# Minibinder variants against a Bifidobacterium DUF1829 domain-containing protein

The binder covered a surface of the target where several strands and a neighbouring helix presented aromatic and aliphatic side chains, bordered by an exposed strand edge and by loops carrying polar and charged residues. The target was a DUF1829 domain-containing protein from Bifidobacterium, and the sequence used may be a single domain of it.

Target sequence: MEGAQFRGKSGLLCRYDFVLPFTSKQTERFCTSITRPSQRLISSTLFSWEDTQTARKTPSELVVFLNDSDRRIDNQLITALEKYNAYPIKWSEREFKENLYKLAS

Starting binder sequence: MTLYEKYIGKFEKAVSDKDLEAVKKVGEKVSKESGISFNLTPTPPNGEEDNEEQKLEQLALFVAFFLLAFKN

Here is the predicted structure of the unmutated complex.
Amino acid sequence: MEGAQFRGKSGLLCRYDFVLPFTSKQTERFCTSITRPSQRLISSTLFSWEDTQTARKTPSELVVFLNDSDRRIDNQLITALEKYNAYPIKWSEREFKENLYKLAS
Amino acid sequence: MTLYEKYIGKFEKAVSDKDLEAVKKVGEKVSKESGISFNLTPTPPNGEEDNEEQKLEQLALFVAFFLLAFKN
């Protein structure tokens, strides 16, 4: 297995940083990071996620790590992720209880 | 001892030293010990070749979040 890679509905190979396994309390969580968020990268990420989801039969969630340590992230990018049911976690908020819970195995 | 507790110090030193290979090694060890595979060669954004600083920044971000998954 070559890490977290899945063939999407389009036939394209979709890559993620890692996949946290299903537990009694959490669905499978596909995790990816974006160091320099942009509208293009968010759009590409959401397309790949939709492509992966459509090809899968089990419930899963997308978690997106965002680096806000050196730069502000445009709030419309966060809103876009949330509107597509992705779970954004900004670096500055990485240790908030709800975010740690989302990552807990 | 959680994987977070075991590796967080090594991770922080590797990042402080800007040592890309050491960061990769932490990720590899956590992946092996957890049984969770991850992608050590992330796709460059915009089709551009990342320089060494950008590669470190990206790898450090997801190894940091990977470690946080084991904090509890």

The 72-residue binder met this surface mainly through its third helix and the long loop before it. All structures were computed, and every effect on binding was a prediction drawn from a model's assessment of the interface, with nothing measured. Each mutant was made from, and compared with, the best design up to that point, called the reference.

Mutant 1. The substitution p.Asn46Asp was predicted to leave binding essentially unchanged. Asn46, in the binder's long loop, had rested against target Arg40, and the aspartate added a salt bridge to that residue. Meanwhile, binder Pro45 lost contact with target Leu41. The charge pair may have been worth little in competition with water, and the starting design remained the reference.

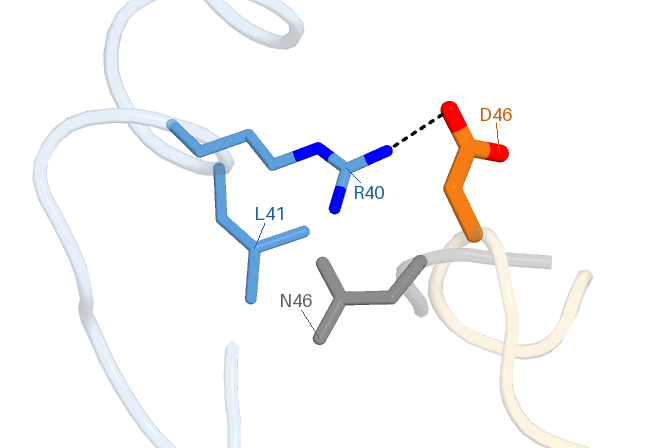
Binder p.Asn46Asp, with the old side chain in gray, the new one in orange, and target Arg40 and Leu41 in blue. Only one of the repeated predictions is pictured each time, with dashes for its possible hydrogen bonds; the text counts only contacts that most of the models share.

Mutant 2. With p.Pro45Glu, predicted affinity was higher. The loop proline had touched only target Leu41. Glutamate kept that contact, lay along target Ile34 and Thr35, and hydrogen-bonded to the Thr35 side chain and the backbone of Thr35 and Arg36, while its own backbone bonded to target Arg40. A carboxylate can accept hydrogen bonds that a proline ring cannot, which probably anchored the loop. This mutant became the reference.

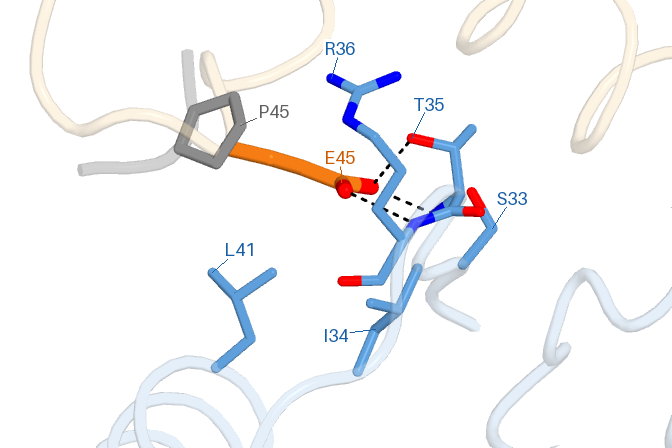
Binder p.Pro45Glu with target Ser33, Ile34, Thr35, Arg36 and Leu41.

Mutant 3. The calculation neither favored nor disfavored p.Ala64Tyr. Alanine in the third helix had sat against target Trp91, and tyrosine additionally reached target Arg94 and hydrogen-bonded to Glu95. Binder Leu61 and Leu68, however, lost their respective contacts with target Asn67 and Glu95, so the larger ring may only have traded one interaction for another. It was not kept.

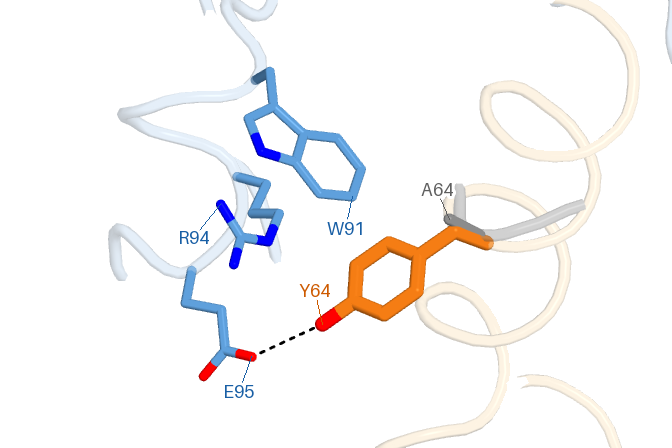
Binder p.Ala64Tyr beside target Trp91, Arg94 and Glu95.

Mutant 4. The pair p.Phe38Arg + p.Leu61His was predicted to impair binding. In the loop, arginine retained the contact with target Phe18 and bonded to the backbone of target Met1. In the helix, histidine stayed against target Asn67 and Trp91 but exchanged Ser33 and Thr35 for target Phe65 and Leu66. Placing polar groups against hydrophobic surface plausibly carried a cost, although neither substitution was tested alone. Both were dropped.

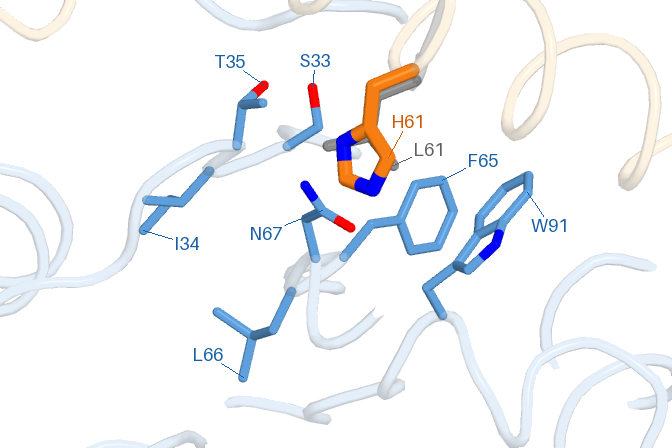
Binder p.Leu61His among target Ser33, Thr35, Phe65, Leu66, Asn67 and Trp91.

Mutant 5. For p.Phe65Ile + p.Ala69Ile, predicted affinity was far lower. Binder Phe65 had nestled among target Phe65, Ile89, Trp91 and Arg94, whereas isoleucine lost Ile89 and Arg94 and touched Phe18. Binder Ile69 also met target Phe18, while keeping the alanine's contacts with Leu20 and Leu103. Beta-branched side chains a turn apart may have strained the helix or its fit, but their effects could not be separated. The reference was retained.

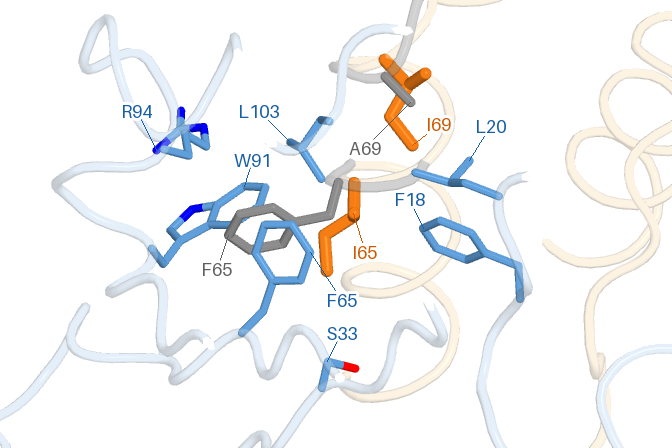
Binder p.Phe65Ile + p.Ala69Ile with target Phe18, Leu20, Phe65, Trp91, Arg94 and Leu103.

Mutant 6. The charge reversal p.Glu28Lys had no appreciable effect on predicted affinity. Position 28 lay in the binder's second helix, and neither side chain made a lasting contact with the target, which probably explained the indifference. Glu28 stayed.

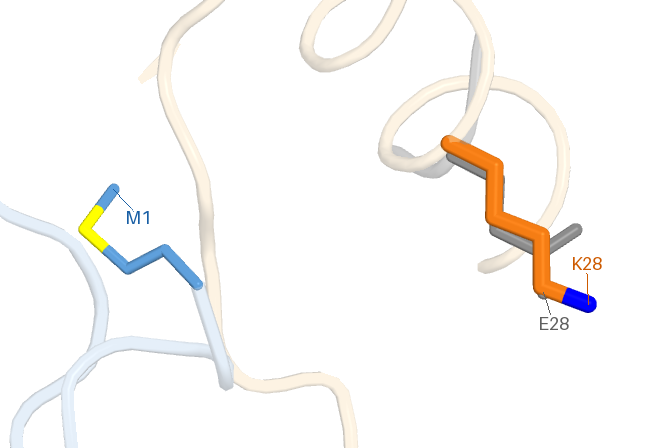
Binder p.Glu28Lys shown with target Met1.

Mutant 7. Together, p.Phe62Lys + p.Phe70Trp were predicted to boost binding. Phe62 in the third helix had placed a nonpolar ring against target Asp17. Lysine kept that contact, formed a salt bridge with the aspartate and hydrogen-bonded to target Ser33. Binder residue 70 only grazed target Ser105 before and after. The contacts pointed to the lysine as the likelier cause, though no mutant isolated it. Both substitutions entered the reference, joining Glu45.

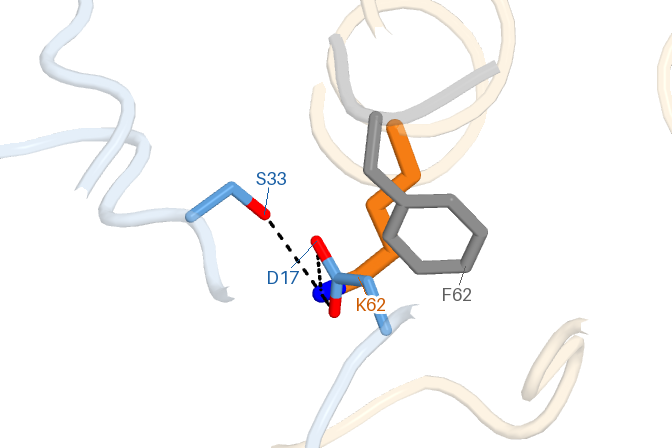
Binder p.Phe62Lys with target Asp17 and Ser33.

Mutant 8. Predicted affinity for p.Phe66Tyr + p.Asn72Met was about that of the reference. Tyrosine lay on target Phe18 as phenylalanine had. At the binder's C terminus, methionine settled against target Leu100 and Tyr101, where asparagine had only brushed Leu100. Binder Phe65 shifted from target Ile89, Trp91 and Arg94 toward Phe18 and Cys31. The packing thus appeared redistributed with no net gain, and neither substitution was kept.

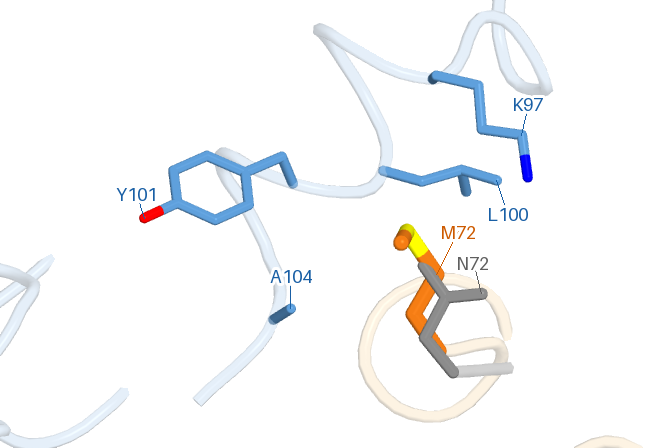
Binder p.Asn72Met near target Lys97, Leu100, Tyr101 and Ala104.

Mutant 9. On its own, p.Phe66Ile was neutral in the calculation. This helix position still contacted target Phe18, suggesting that the contact did not require an aromatic ring. Other contacts came and went, with binder Leu61 reaching target Phe65 and binder Ile36 leaving target Pro21. The reference did not change.

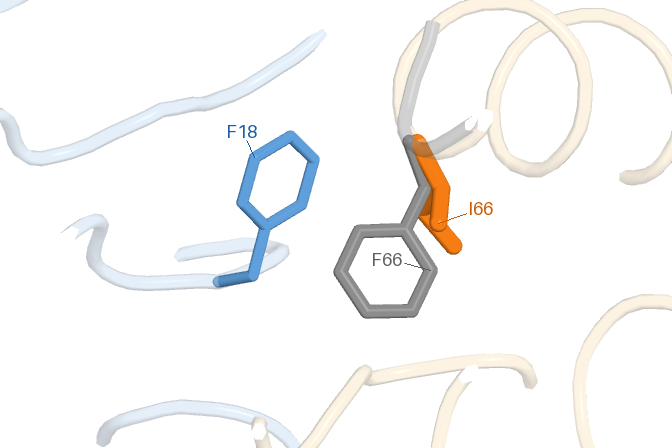
Binder p.Phe66Ile beside target Phe18.

Mutant 10. The combination p.Leu61Phe + p.Phe66Leu was predicted neither to improve nor to impair binding. Binder Phe61 kept the leucine's contacts with target Ser33, Asn67 and Trp91 and spread onto Ile34, Thr35, Phe65 and Leu66. Binder Leu66 remained on target Phe18. Binder Phe65 lost target Ile89 and Trp91, which may have offset the wider footprint at position 61. The pair was set aside.

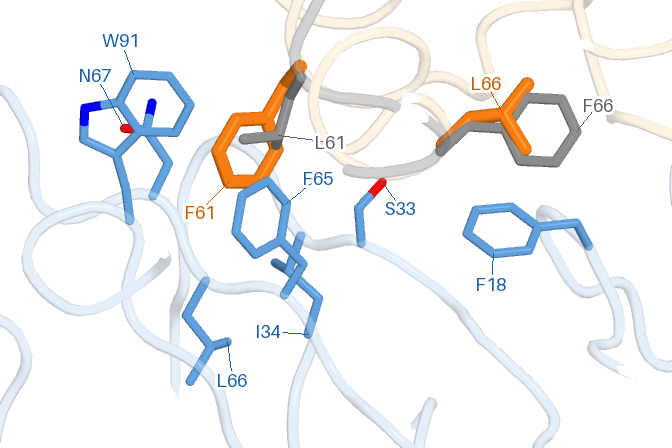
Binder p.Leu61Phe + p.Phe66Leu with target Phe18, Ser33, Ile34, Phe65, Leu66, Asn67 and Trp91.

Mutant 11. With p.Phe65Ala + p.Phe66Leu, predicted affinity hardly moved. Alanine gave up target Ile89 and Arg94 but touched target Phe18, Phe65 and Trp91, and leucine again met Phe18. The contacts did not explain why removing the ring cost so little. Although the reference had since changed, the result suggested that mutant 5 had suffered more from introducing isoleucines than from losing phenylalanine. Neither substitution was carried forward.

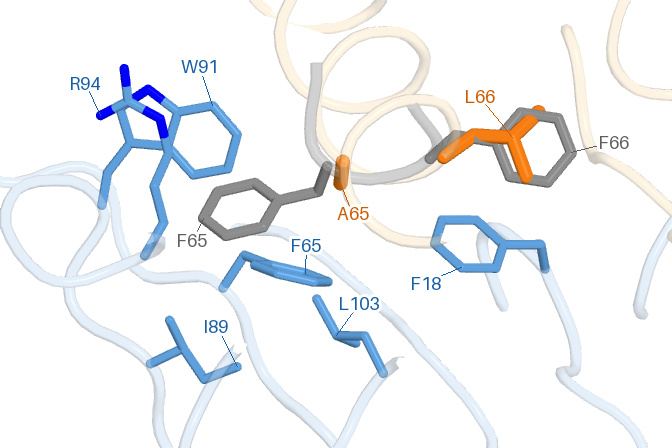
Binder p.Phe65Ala + p.Phe66Leu with target Phe18, Phe65, Ile89, Trp91, Arg94 and Leu103.

Mutant 12. The pair p.Glu45Ile + p.Lys62Val was predicted to diminish binding. Isoleucine lost the glutamate's hydrogen bonds to target Thr35, Arg36 and Arg40 and scarcely reached Leu41. Valine lay against target Asp17 and Phe18, without the lysine's salt bridge or its bond to Ser33. Nonpolar side chains seemed poorly matched to these polar sites, though each one's share of the loss was unknown. The reference kept Glu45 and Lys62.

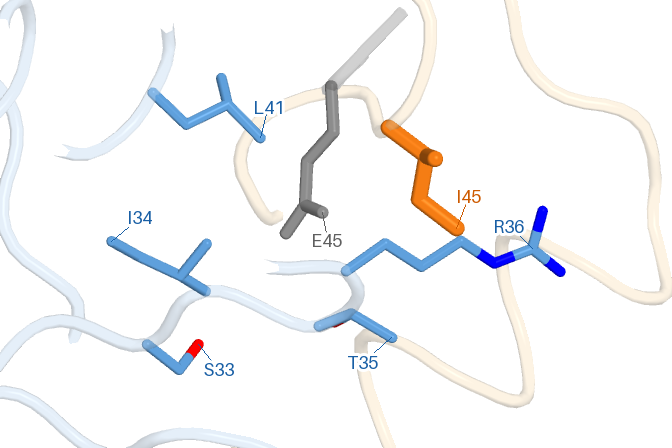
Binder p.Glu45Ile with target Ser33, Ile34, Thr35, Arg36 and Leu41.

Mutant 13. The calculation placed p.Phe38Gly + p.Ala69Pro about level with the reference. Glycine made only glancing contact with target Asp17 and Phe18, where the ring had packed, while binder Leu40 came onto Asp17. Proline kept the alanine's contacts with target Leu20 and Leu103. Proline usually disrupts a helix, but its compactness and its place near the end of the chain may have limited the cost. The mutant was not adopted.

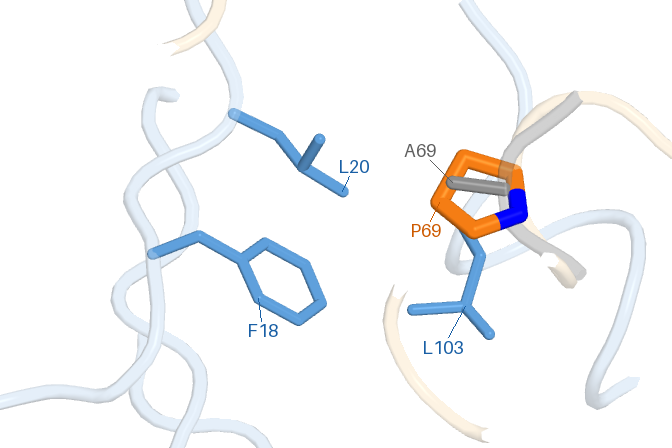
Binder p.Ala69Pro with target Phe18, Leu20 and Leu103.

Mutant 14. For p.Asn72Phe, no real change in binding was predicted. Phenylalanine rested on target Leu100, which asparagine had hardly reached. Terminal residues are often mobile, so the added hydrophobic contact may have counted for little. Asn72 remained.

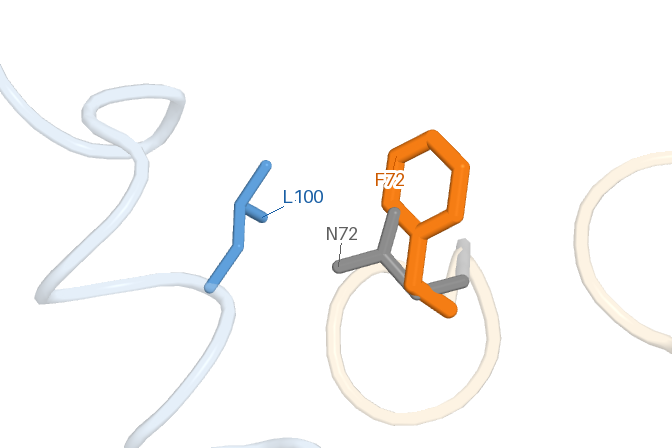
Binder p.Asn72Phe beside target Leu100.

Mutant 15. The loop substitutions p.Asn39Tyr + p.Asn46Asp left predicted affinity much as it was. Tyrosine lost a hydrogen bond to the backbone of target Tyr16 and gained contacts with Glu2 and Arg15, while the main-chain bond to target Asp17 persisted. Binder Asp46 formed a salt bridge with target Arg36, as did binder Asp50. As in mutant 1, a new charge pair at position 46 brought no evident benefit, and the reference stood.

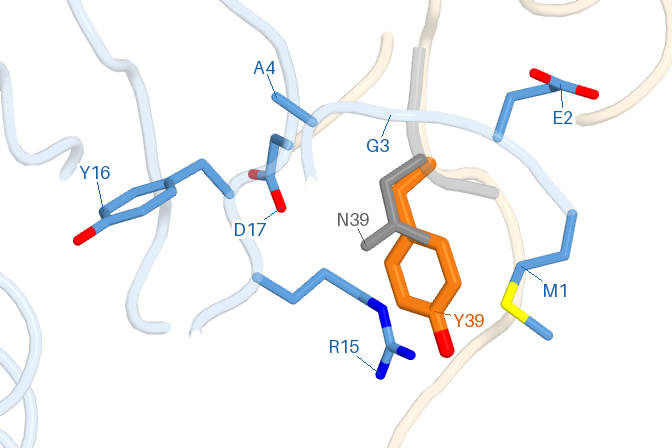
Binder p.Asn39Tyr with target Glu2, Arg15, Tyr16 and Asp17.

Mutant 16. Binding was predicted to be similar after p.Phe66Val. Valine still reached target Phe18, like every other side chain tried there. Binder Phe65 lost target Ile89, Trp91 and Arg94, while binder Ile36 gained target Phe18 and binder Ser37 bonded to the backbone of target Gly3, perhaps in compensation. Phe66 was retained.

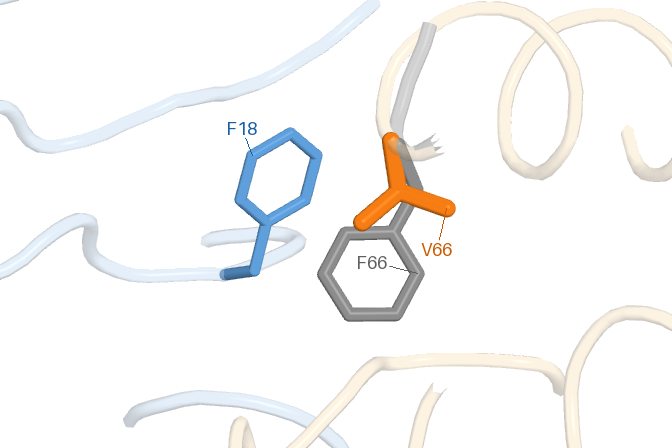
Binder p.Phe66Val beside target Phe18.

Mutant 17. The pair p.Phe38Ile + p.Phe65Tyr was neither favored nor disfavored by the calculation. Isoleucine kept target Phe18 and released Asp17. Tyrosine hydrogen-bonded to the backbone of target Ile89 and Trp91 but lost contact with Arg94. Those bonds may merely have repaid the cost of taking the hydroxyl out of water. The reference was unchanged.

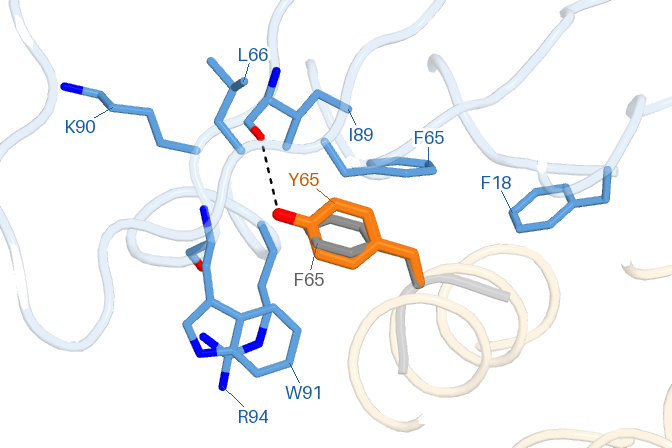
Binder p.Phe65Tyr among target Phe65, Ile89, Lys90, Trp91 and Arg94.

Mutant 18. The combination p.Phe38Ile + p.Glu57Gln was predicted to improve binding. Glu57, in the third helix, had formed a salt bridge with target Arg36 but sat near the like charge of target Asp70. Glutamine stayed on target Thr35 and hydrogen-bonded to Asp70, while binder Asp50 took up the pairing with Arg36. Binder Ile38 behaved as in mutant 17. Relief of charge repulsion was therefore a plausible cause, although the glutamine was never tested alone. Both substitutions were carried forward.

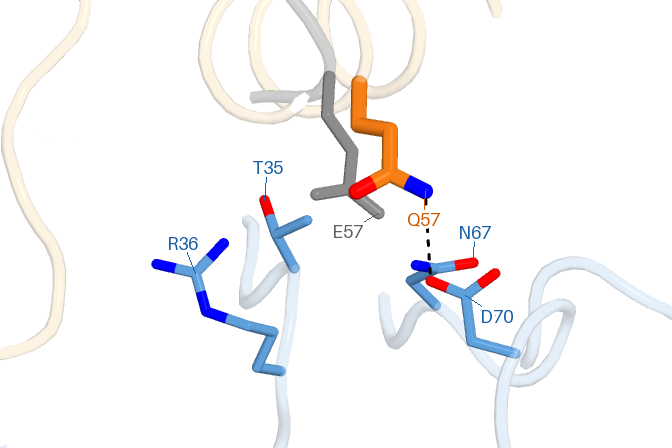
Binder p.Glu57Gln with target Thr35, Arg36, Asn67 and Asp70.

Mutant 18 was the best design overall, differing from the start by p.Phe38Ile + p.Pro45Glu + p.Glu57Gln + p.Phe62Lys + p.Phe70Trp. Its predicted affinity was far higher than that of the starting design, and its interface was modelled with confidence.

Final binder sequence: MTLYEKYIGKFEKAVSDKDLEAVKKVGEKVSKESGISINLTPTPENGEEDNEEQKLQQLALKVAFFLLAWKN

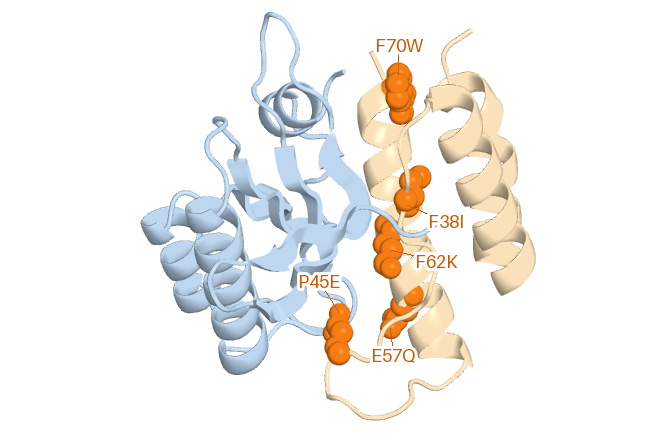
The final complex, with the target in pale blue, the binder in pale orange, and side chains that differ from the start as orange spheres.

Against this target, the predictions favored a hydrophobic helix face surrounded by well-matched polar groups. The clearest preference was for glutamate at binder position 45, hydrogen-bonded to the target's Thr35 and Arg36 loop. Lysine at 62, opposite target Asp17, and neutral glutamine at 57, beside target Asp70, were also favored, each as part of a pair of substitutions. The backbone of binder residue 39 held the strand edge at target Asp17.

Binder Leu61, Ala64, Phe65, Leu68 and Ala69 covered the hydrophobic patch around target Trp91, Phe65, Leu20 and Leu103, while binder residues 38 and 66 covered target Phe18. Size was fairly flexible in the variants tried: leucine or phenylalanine served at 61, an aromatic ring or alanine at 65, a compact residue at 69, and aromatic or aliphatic side chains at 66. Extra bulk at 64 or 72 and a negative charge at 46 brought no predicted gain. The combinations the calculation disfavored were arginine at 38 with histidine at 61, nonpolar residues at both 45 and 62, and above all isoleucine at both 65 and 69.